Q: Which surface of the target, an ABM domain-containing protein from Actinomycetes, does this nanobody cover?

Target: MIARSWRAVATPAGSDRYGEHFRTSVLTDLRTTPGFRRAYLMLSPEGDEVRIHVLTLWESMDAIAGFAGATPNRAVVEPEARAALLRFDETVHHSEATEFSA

Starting nanobody: QVQLQESGGGLVQAGGSLTLSCAVSGLTSKINSMGWFRQAPGKEREFVAAISSIDGSTYYTDSVKGRFTISRDNAKNTVFLQMNSLKPEDTAVYYCAARRSPSVKRFRNPEYINYWGQGTQVTVSS

The predicted pose of the binder on its target:
Amino acid sequence: MIARSWRAVATPAGSDRYGEHFRTSVLTDLRTTPGFRRAYLMLSPEGDEVRIHVLTLWESMDAIAGFAGATPNRAVVEPEARAALLRFDETVHHSEATEFSA
Amino acid sequence: QVQLQESGGGLVQAGGSLTLSCAVSGLTSKINSMGWFRQAPGKEREFVAAISSIDGSTYYTDSVKGRFTISRDNAKNTVFLQMNSLKPEDTAVYYCAARRSPSVKRFRNPEYINYWGQGTQVTVSS
Repeated sequence: MIARSWRAVATPAGSDRYGEHFRTSVLTDLRTTPGFRRAYLMLSPEGDEVRIHVLTLWESMDAIAGFAGATPNRAVVEPEARAALLRFDETVHHSEATEFSA
Repeated sequence: QVQLQESGGGLVQAGGSLTLSCAVSGLTSKINSMGWFRQAPGKEREFVAAISSIDGSTYYTDSVKGRFTISRDNAKNTVFLQMNSLKPEDTAVYYCAARRSPSVKRFRNPEYINYWGQGTQVTVSS
């Protein structure tokens, strides 16, 4: 299984707008791409900012390419997301993941 | 394993019409959206139109709205671009493109495209 990790920073209002963008634009693509397993939108308030971490779990790198295209390590940030963010990572990190549960 | 073949390009006078076709072969069950990009000499490849195979939704770049119509023949795995009221500015190589994900808005970014066709030349004379 592959974990796909991307980070960004927003104001509190920006993080709300990013969450709406994620639910209305990104999540639909994720749910319908073969090999998608799970997504976490993680928000960490930090002073006047919110740190955003989007973690998605996938069956394979090939599955990720169906969503992200031929250069999956490169972050492609939609105009709506750019407008909501103060800054964001231009790269996306992938890790082999083994899931454990209680 | 997915192959895209464009046809229908050519020379047309300004104000004229042209229909582009793109036939999909190979593992077509992996395709959830299709569309068109174009590239004029000295410019970057730009998005034109996309259609979702899931719900039939469409999305167009602003400069072609009202003039171009994207459609799909589900029985033949073919996508069409009907181009009306053509302008010299529409002159470009037109590329068929396909994604394994259905969002027509995300189709706008060429980095999200999984499969590309070879391109067909469209030339609009004044």

A: Its CDR3 loop covers helices and adjoining loops, where the target's acidic D29, D62, E78 and E80 accompany small or nonpolar G66, F67, A68 and V76. Numbering is sequential along each chain. All structures and changes in binding described here are computed, not measured.

Q: The first step makes R100K and S103A in the binder. R100 forms a salt bridge and backbone hydrogen bond with target D62 and rests on G66; S103 contacts target D29. What happens?

A: Predicted binding is about unchanged, so the start remains the working design. K100 keeps the salt bridge, and A103 still touches D29. Both lose a hydrogen bond, but new contacts, including binder K30 pairing with D62, may compensate.

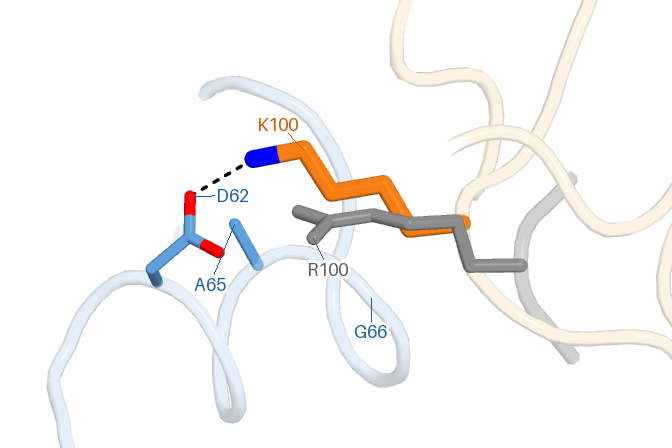
R100K beside target D62, A65 and G66, with old side chains gray, new ones orange and target residues blue. The close-ups each come from a single predicted structure, whose polar contacts are dashed; a bond that most other predictions lack is treated as absent in the text.

Q: What about R100D with R108N, where the arginines pair with target D62 and E80?

A: The modelled interface deteriorates sharply, and no reliable pose emerges. Removing two positive charges and placing an acid near D62 probably clashes with this acidic surface.

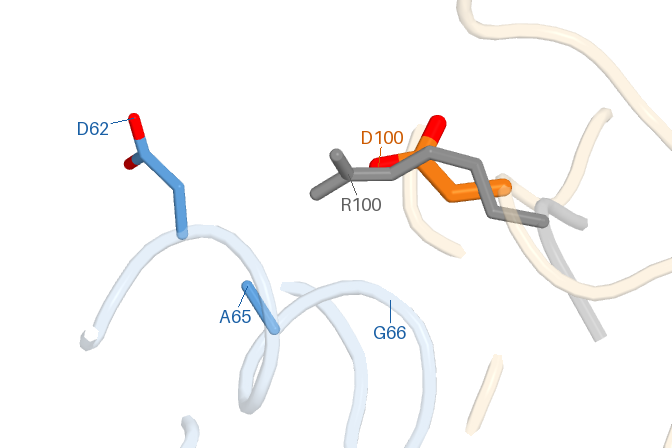
R100D with target D62, A65 and G66.

Q: Next come S103G and Y112F. S103 lies against target D29, bonding through its own backbone; Y112 lies on target A68 and V76 and bonds to V76's backbone.

A: The pair is predicted to bind better and becomes the working design. G103 retains the backbone bond, while F112 keeps the packing without the hydrogen bond. The serine side chain and tyrosine hydroxyl seem dispensable, though the contacts don't explain the gain.

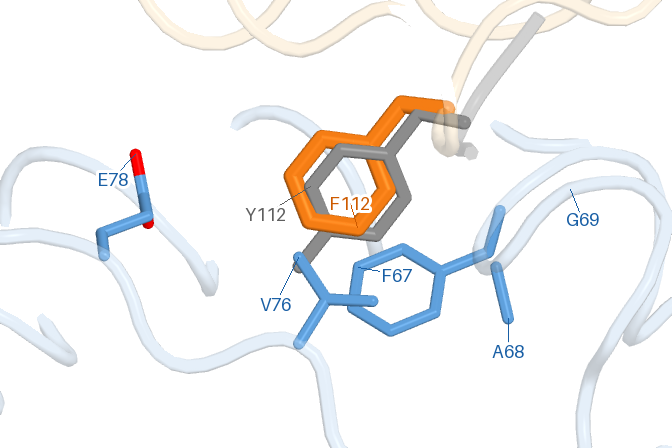
Y112F with target A68, V76 and their neighbors.

Q: And S101P with P102K? S101 hydrogen-bonds to target T33 and G66's backbone, and P102 touches target T32.

A: This is predicted to destabilize the complex greatly, leaving the pose uncertain. Moving the proline may distort the loop, or lysine may fit poorly.

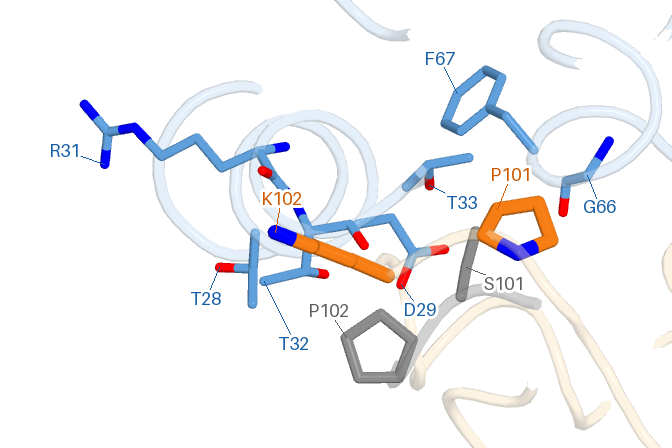
S101P and P102K overlaid on the earlier pose, near target D29, T32, T33 and G66.

Q: How do R99A and E111D fare? R99 pairs with target D29 and bonds to F67's backbone; E111 pairs with target R74 and touches V76.

A: They are computed to be highly unfavorable, with no dependable placement. Alanine cannot replace either arginine interaction, and the shorter aspartate may also contribute.

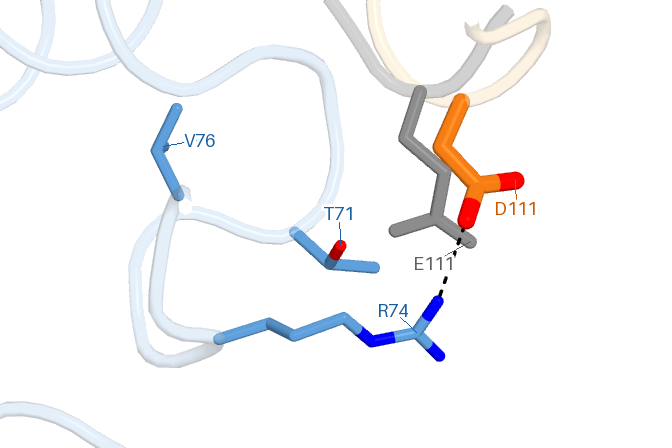
E111D with target T71, R74 and V76.

Q: Take S101A and F112L. S101 has its bonds to target T33 and G66, and F112 covers target A68 and V76.

A: The modelled interface improves, and both are carried forward. A101 only grazes the target, L112 keeps both packing partners, and binder N109 reaches V76 as E111 loses its contacts. Leucine may suit this nonpolar patch, but the substitutions' effects cannot be separated.

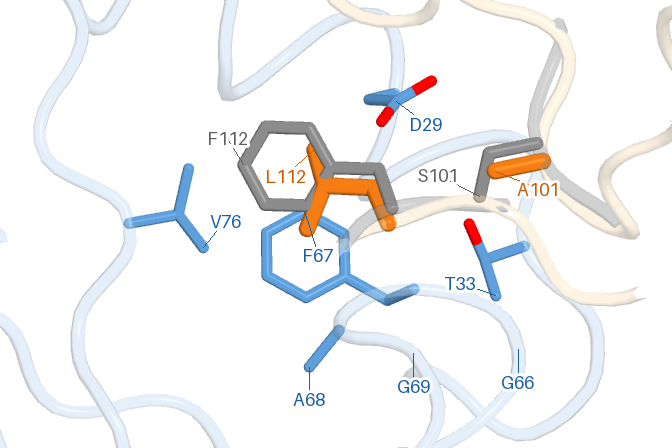
F112L and S101A with target D29, T33, G66, A68 and V76.

Q: What of R100Q and N109K, replacing residues that contact target D62 and G66, and V76, respectively?

A: That variant is predicted to bind worse. K109 still touches V76, but Q100 keeps only G66, and binder K105 loses a salt bridge to target E80. The lost charge pairs are a plausible cause.

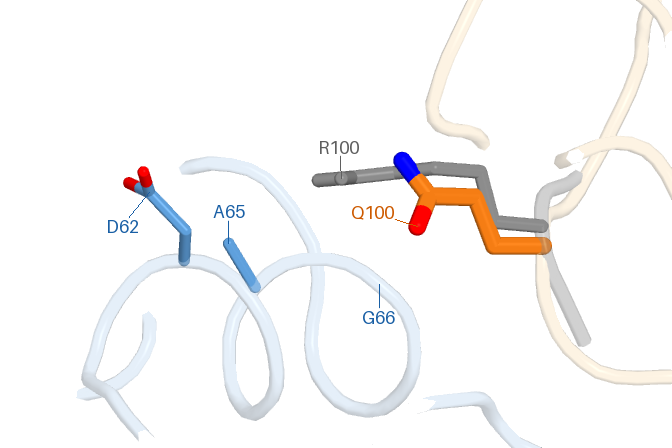
R100Q with target D62, A65 and G66.

Q: Now G103K and N114L. G103's backbone bonds to target D29, and N114 bonds to target A65's backbone.

A: They are predicted to destabilize the complex severely, and the pose is unresolved. Lysine may crowd the loop, while leucine's side chain cannot hydrogen-bond.

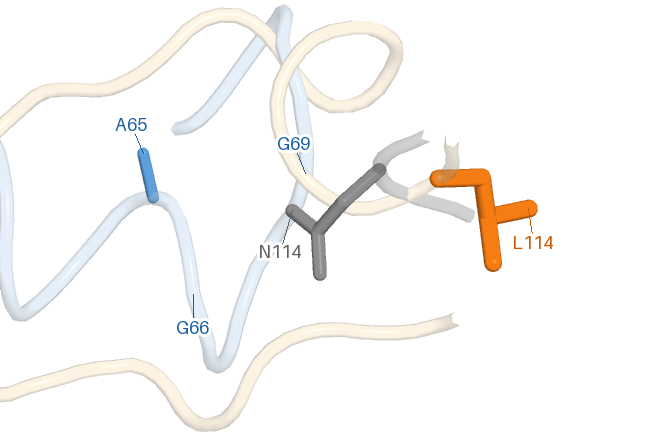
N114L overlaid on the earlier pose, with target A65, G66 and G69.

Q: Suppose N114L, at that A65 contact, comes with L112Y, at target A68 and V76?

A: The modelled interface deteriorates greatly. Y112 restores the bond to V76, and binder E111 regains target R74, but L114 merely rests against A65 and G69. Since tyrosine was tolerated at the start, suspicion falls on losing the asparagine's bond, without proof.

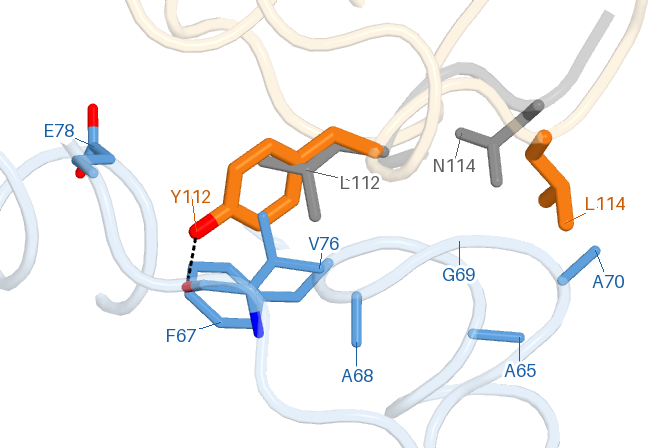
L112Y and N114L with target A65, A68, G69 and V76.

Q: How about G103Y and L112Q, at the backbone bond to target D29 and the A68–V76 patch?

A: The pair is computed to be very unfavorable and yields no trustworthy pose. Tyrosine may be too bulky, and glutamine too polar for the patch.

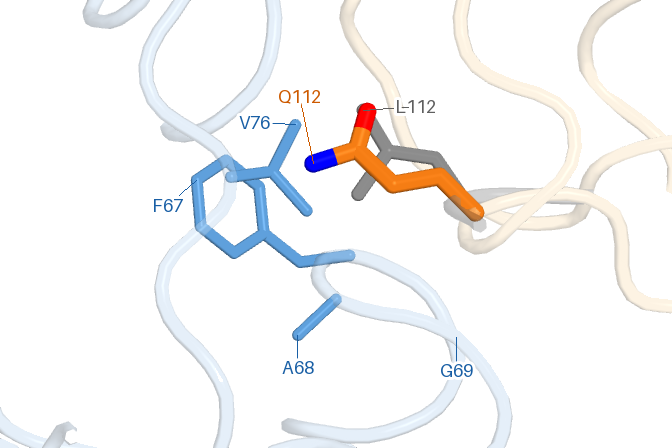
L112Q overlaid on the earlier pose, near target A68 and V76.

Q: Then P102S and N109V, where P102 touches target T32 and N109 touches target V76?

A: These are predicted to stabilize the complex and join the working design. S102 hydrogen-bonds to T32 through both backbone and side chain, which proline cannot do. V109 offers V76 a nonpolar partner, and binder N114 adds contact with target G66. Either substitution could be responsible.

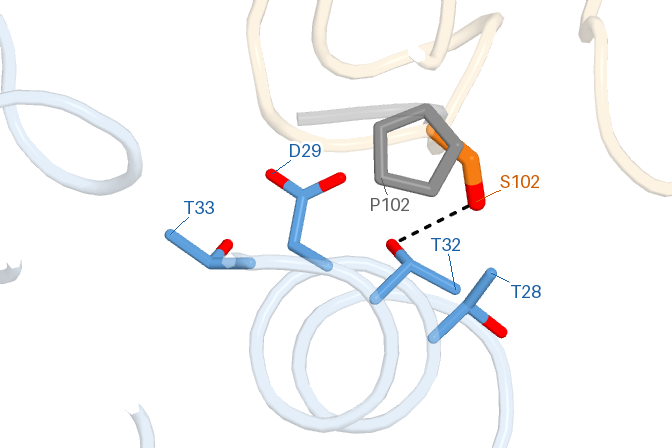
P102S with target T28, D29, T32 and T33.

Q: What do G103L and L112R do? The old residues contact target D29, and A68 and V76, respectively.

A: The variant is predicted to bind far worse, despite added contacts. L103 keeps its bond and presses on target S25 and D29. R112 bonds to the F67 and V76 backbones and pairs with E78, but leaves A68, while binder R108 loses E78. The arginines may compete, or leucine may strain the loop.

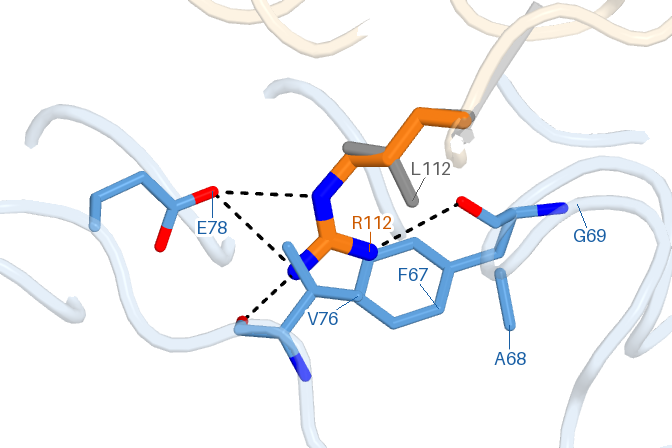
L112R with target F67, A68, V76 and E78.

Q: Consider N32V and R99T. Binder N32, in CDR1, bonds to target T32's backbone; R99 holds target D29 and F67.

A: The modelled interface deteriorates markedly. V32 makes no lasting contact, T99 just brushes target G69, and the binder shifts. The lost polar bonds probably helped fix its position.

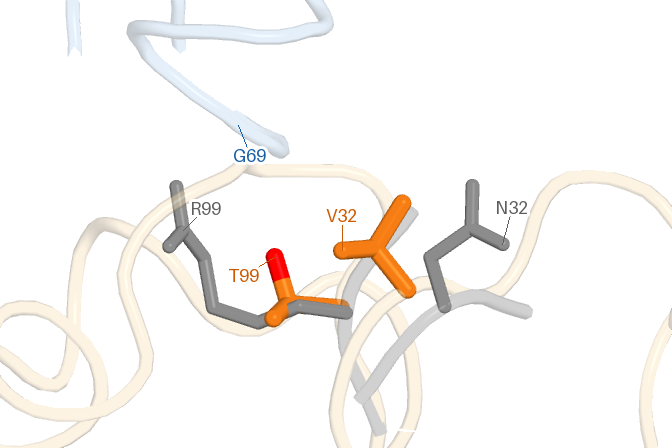
R99T and N32V near target G69, with the old binder overlaid on the new pose.

Q: And N32D with L112G, at the bond to target T32 and the A68–V76 patch?

A: They are computed to be strongly unfavorable, with the placement in doubt. Aspartate's side chain cannot normally donate a hydrogen bond, and glycine would leave the patch uncovered.

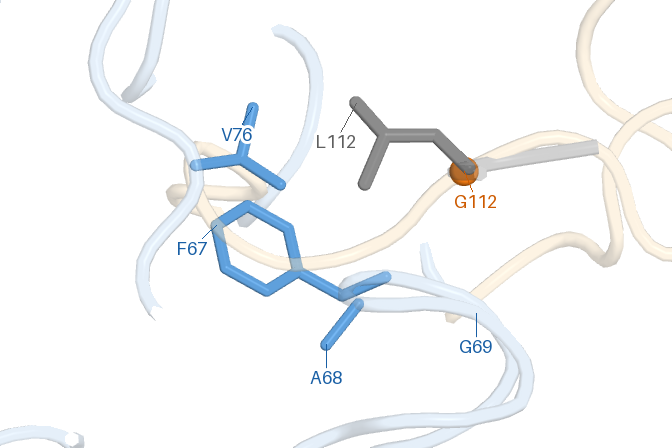
L112G overlaid on the earlier pose, near target A68 and V76.

Q: What about S102G and K105S? S102 bonds twice to target T32, while K105 now has no stable partner.

A: Predicted binding hardly moves, and the working design stands. G102 keeps the backbone bond, S105 bonds to target S25, and binder I54 meets T32. The serine hydroxyl at 102 may be dispensable, or its loss offset.

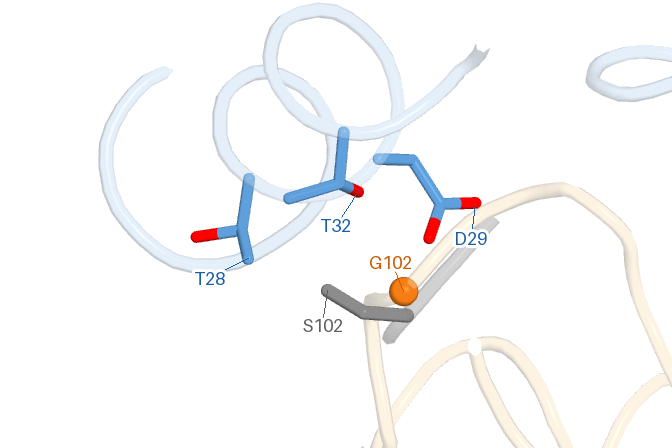
S102G with target T28, D29 and T32.

Q: Next are S102D and L112M, replacing the partners of target T32 and of A68 and V76.

A: This is predicted to destabilize the complex substantially. D102 keeps the backbone bond but not the side-chain one, M112 loses A68, and binder R108 loses target E80. As glycine was tolerated at 102, an acid near target D29 or poorer packing at 112 seems likelier than the missing hydroxyl to be the cause.

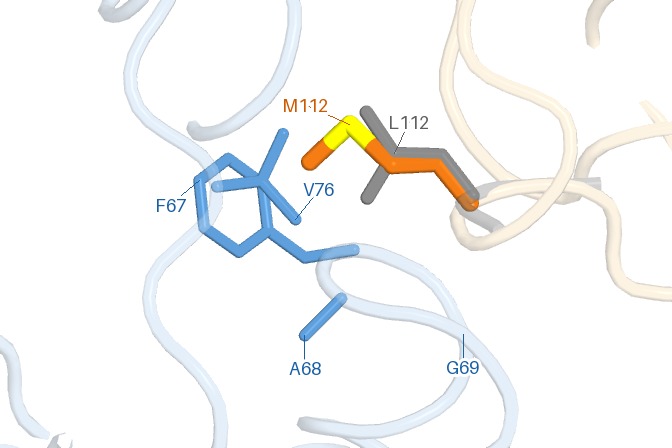
L112M with target F67, A68, G69 and V76.

Q: And R106F with L112N? R106 pairs with target D29 and E78 and lies against F67; L112 covers target A68 and V76.

A: The variant is predicted to bind much worse, without a credible pose. Phenylalanine cannot bridge two acids, and asparagine probably suits the nonpolar patch poorly.

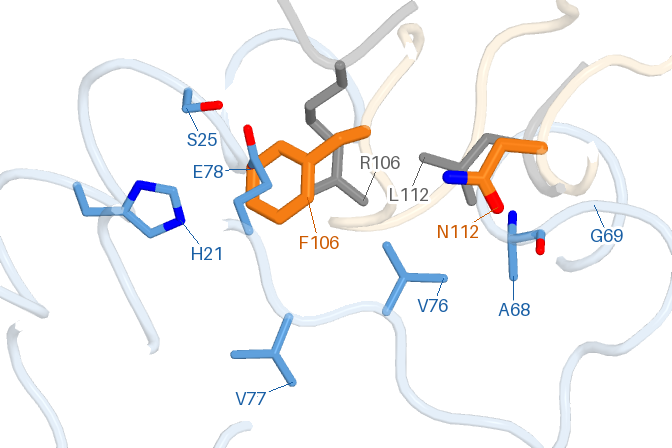
R106F and L112N overlaid on the earlier pose, near target A68, V76 and E78.

Q: Which design comes out best overall?

A: The one carrying S101A, P102S, S103G, N109V and Y112L. It is predicted to bind far better than the start, with a confidently modelled interface.

Final nanobody: QVQLQESGGGLVQAGGSLTLSCAVSGLTSKINSMGWFRQAPGKEREFVAAISSIDGSTYYTDSVKGRFTISRDNAKNTVFLQMNSLKPEDTAVYYCAARRASGVKRFRVPELINYWGQGTQVTVSS

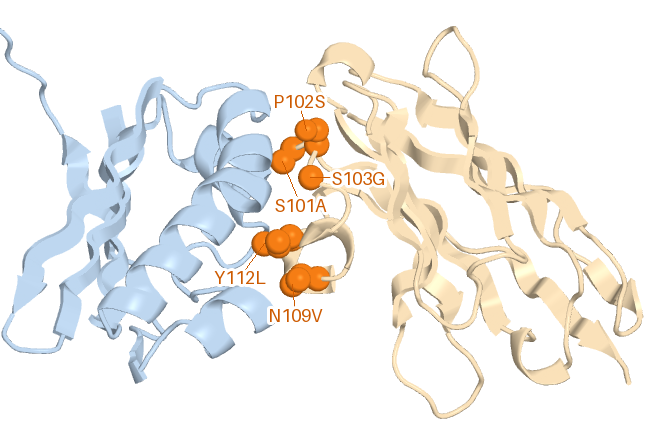
The final complex, with the target pale blue, the binder pale orange and side chains that differ from the start as orange spheres.

Q: So what does this target want from a binder?

A: The predictions favor positive charges facing its acids: binder R99 at target D29, R100 at D62, R106 between D29 and E78, and R108 at E78 and E80. Lysine also appears acceptable at 100.

They favor small residues at binder positions 101–103, with backbone bonds to target T32 and D29, and nonpolar L112 and V109 over the target's A68–V76 patch. Binder N32 and N114 supply hydrogen bonds to the backbones of target T32 and A65.

They disfavor removing those arginine charges or asparagines, adding acids at 100 or 102, bulk at 103, and glycine or strongly polar residues at 112. Because every substitution comes paired with another, each of these preferences remains an inference.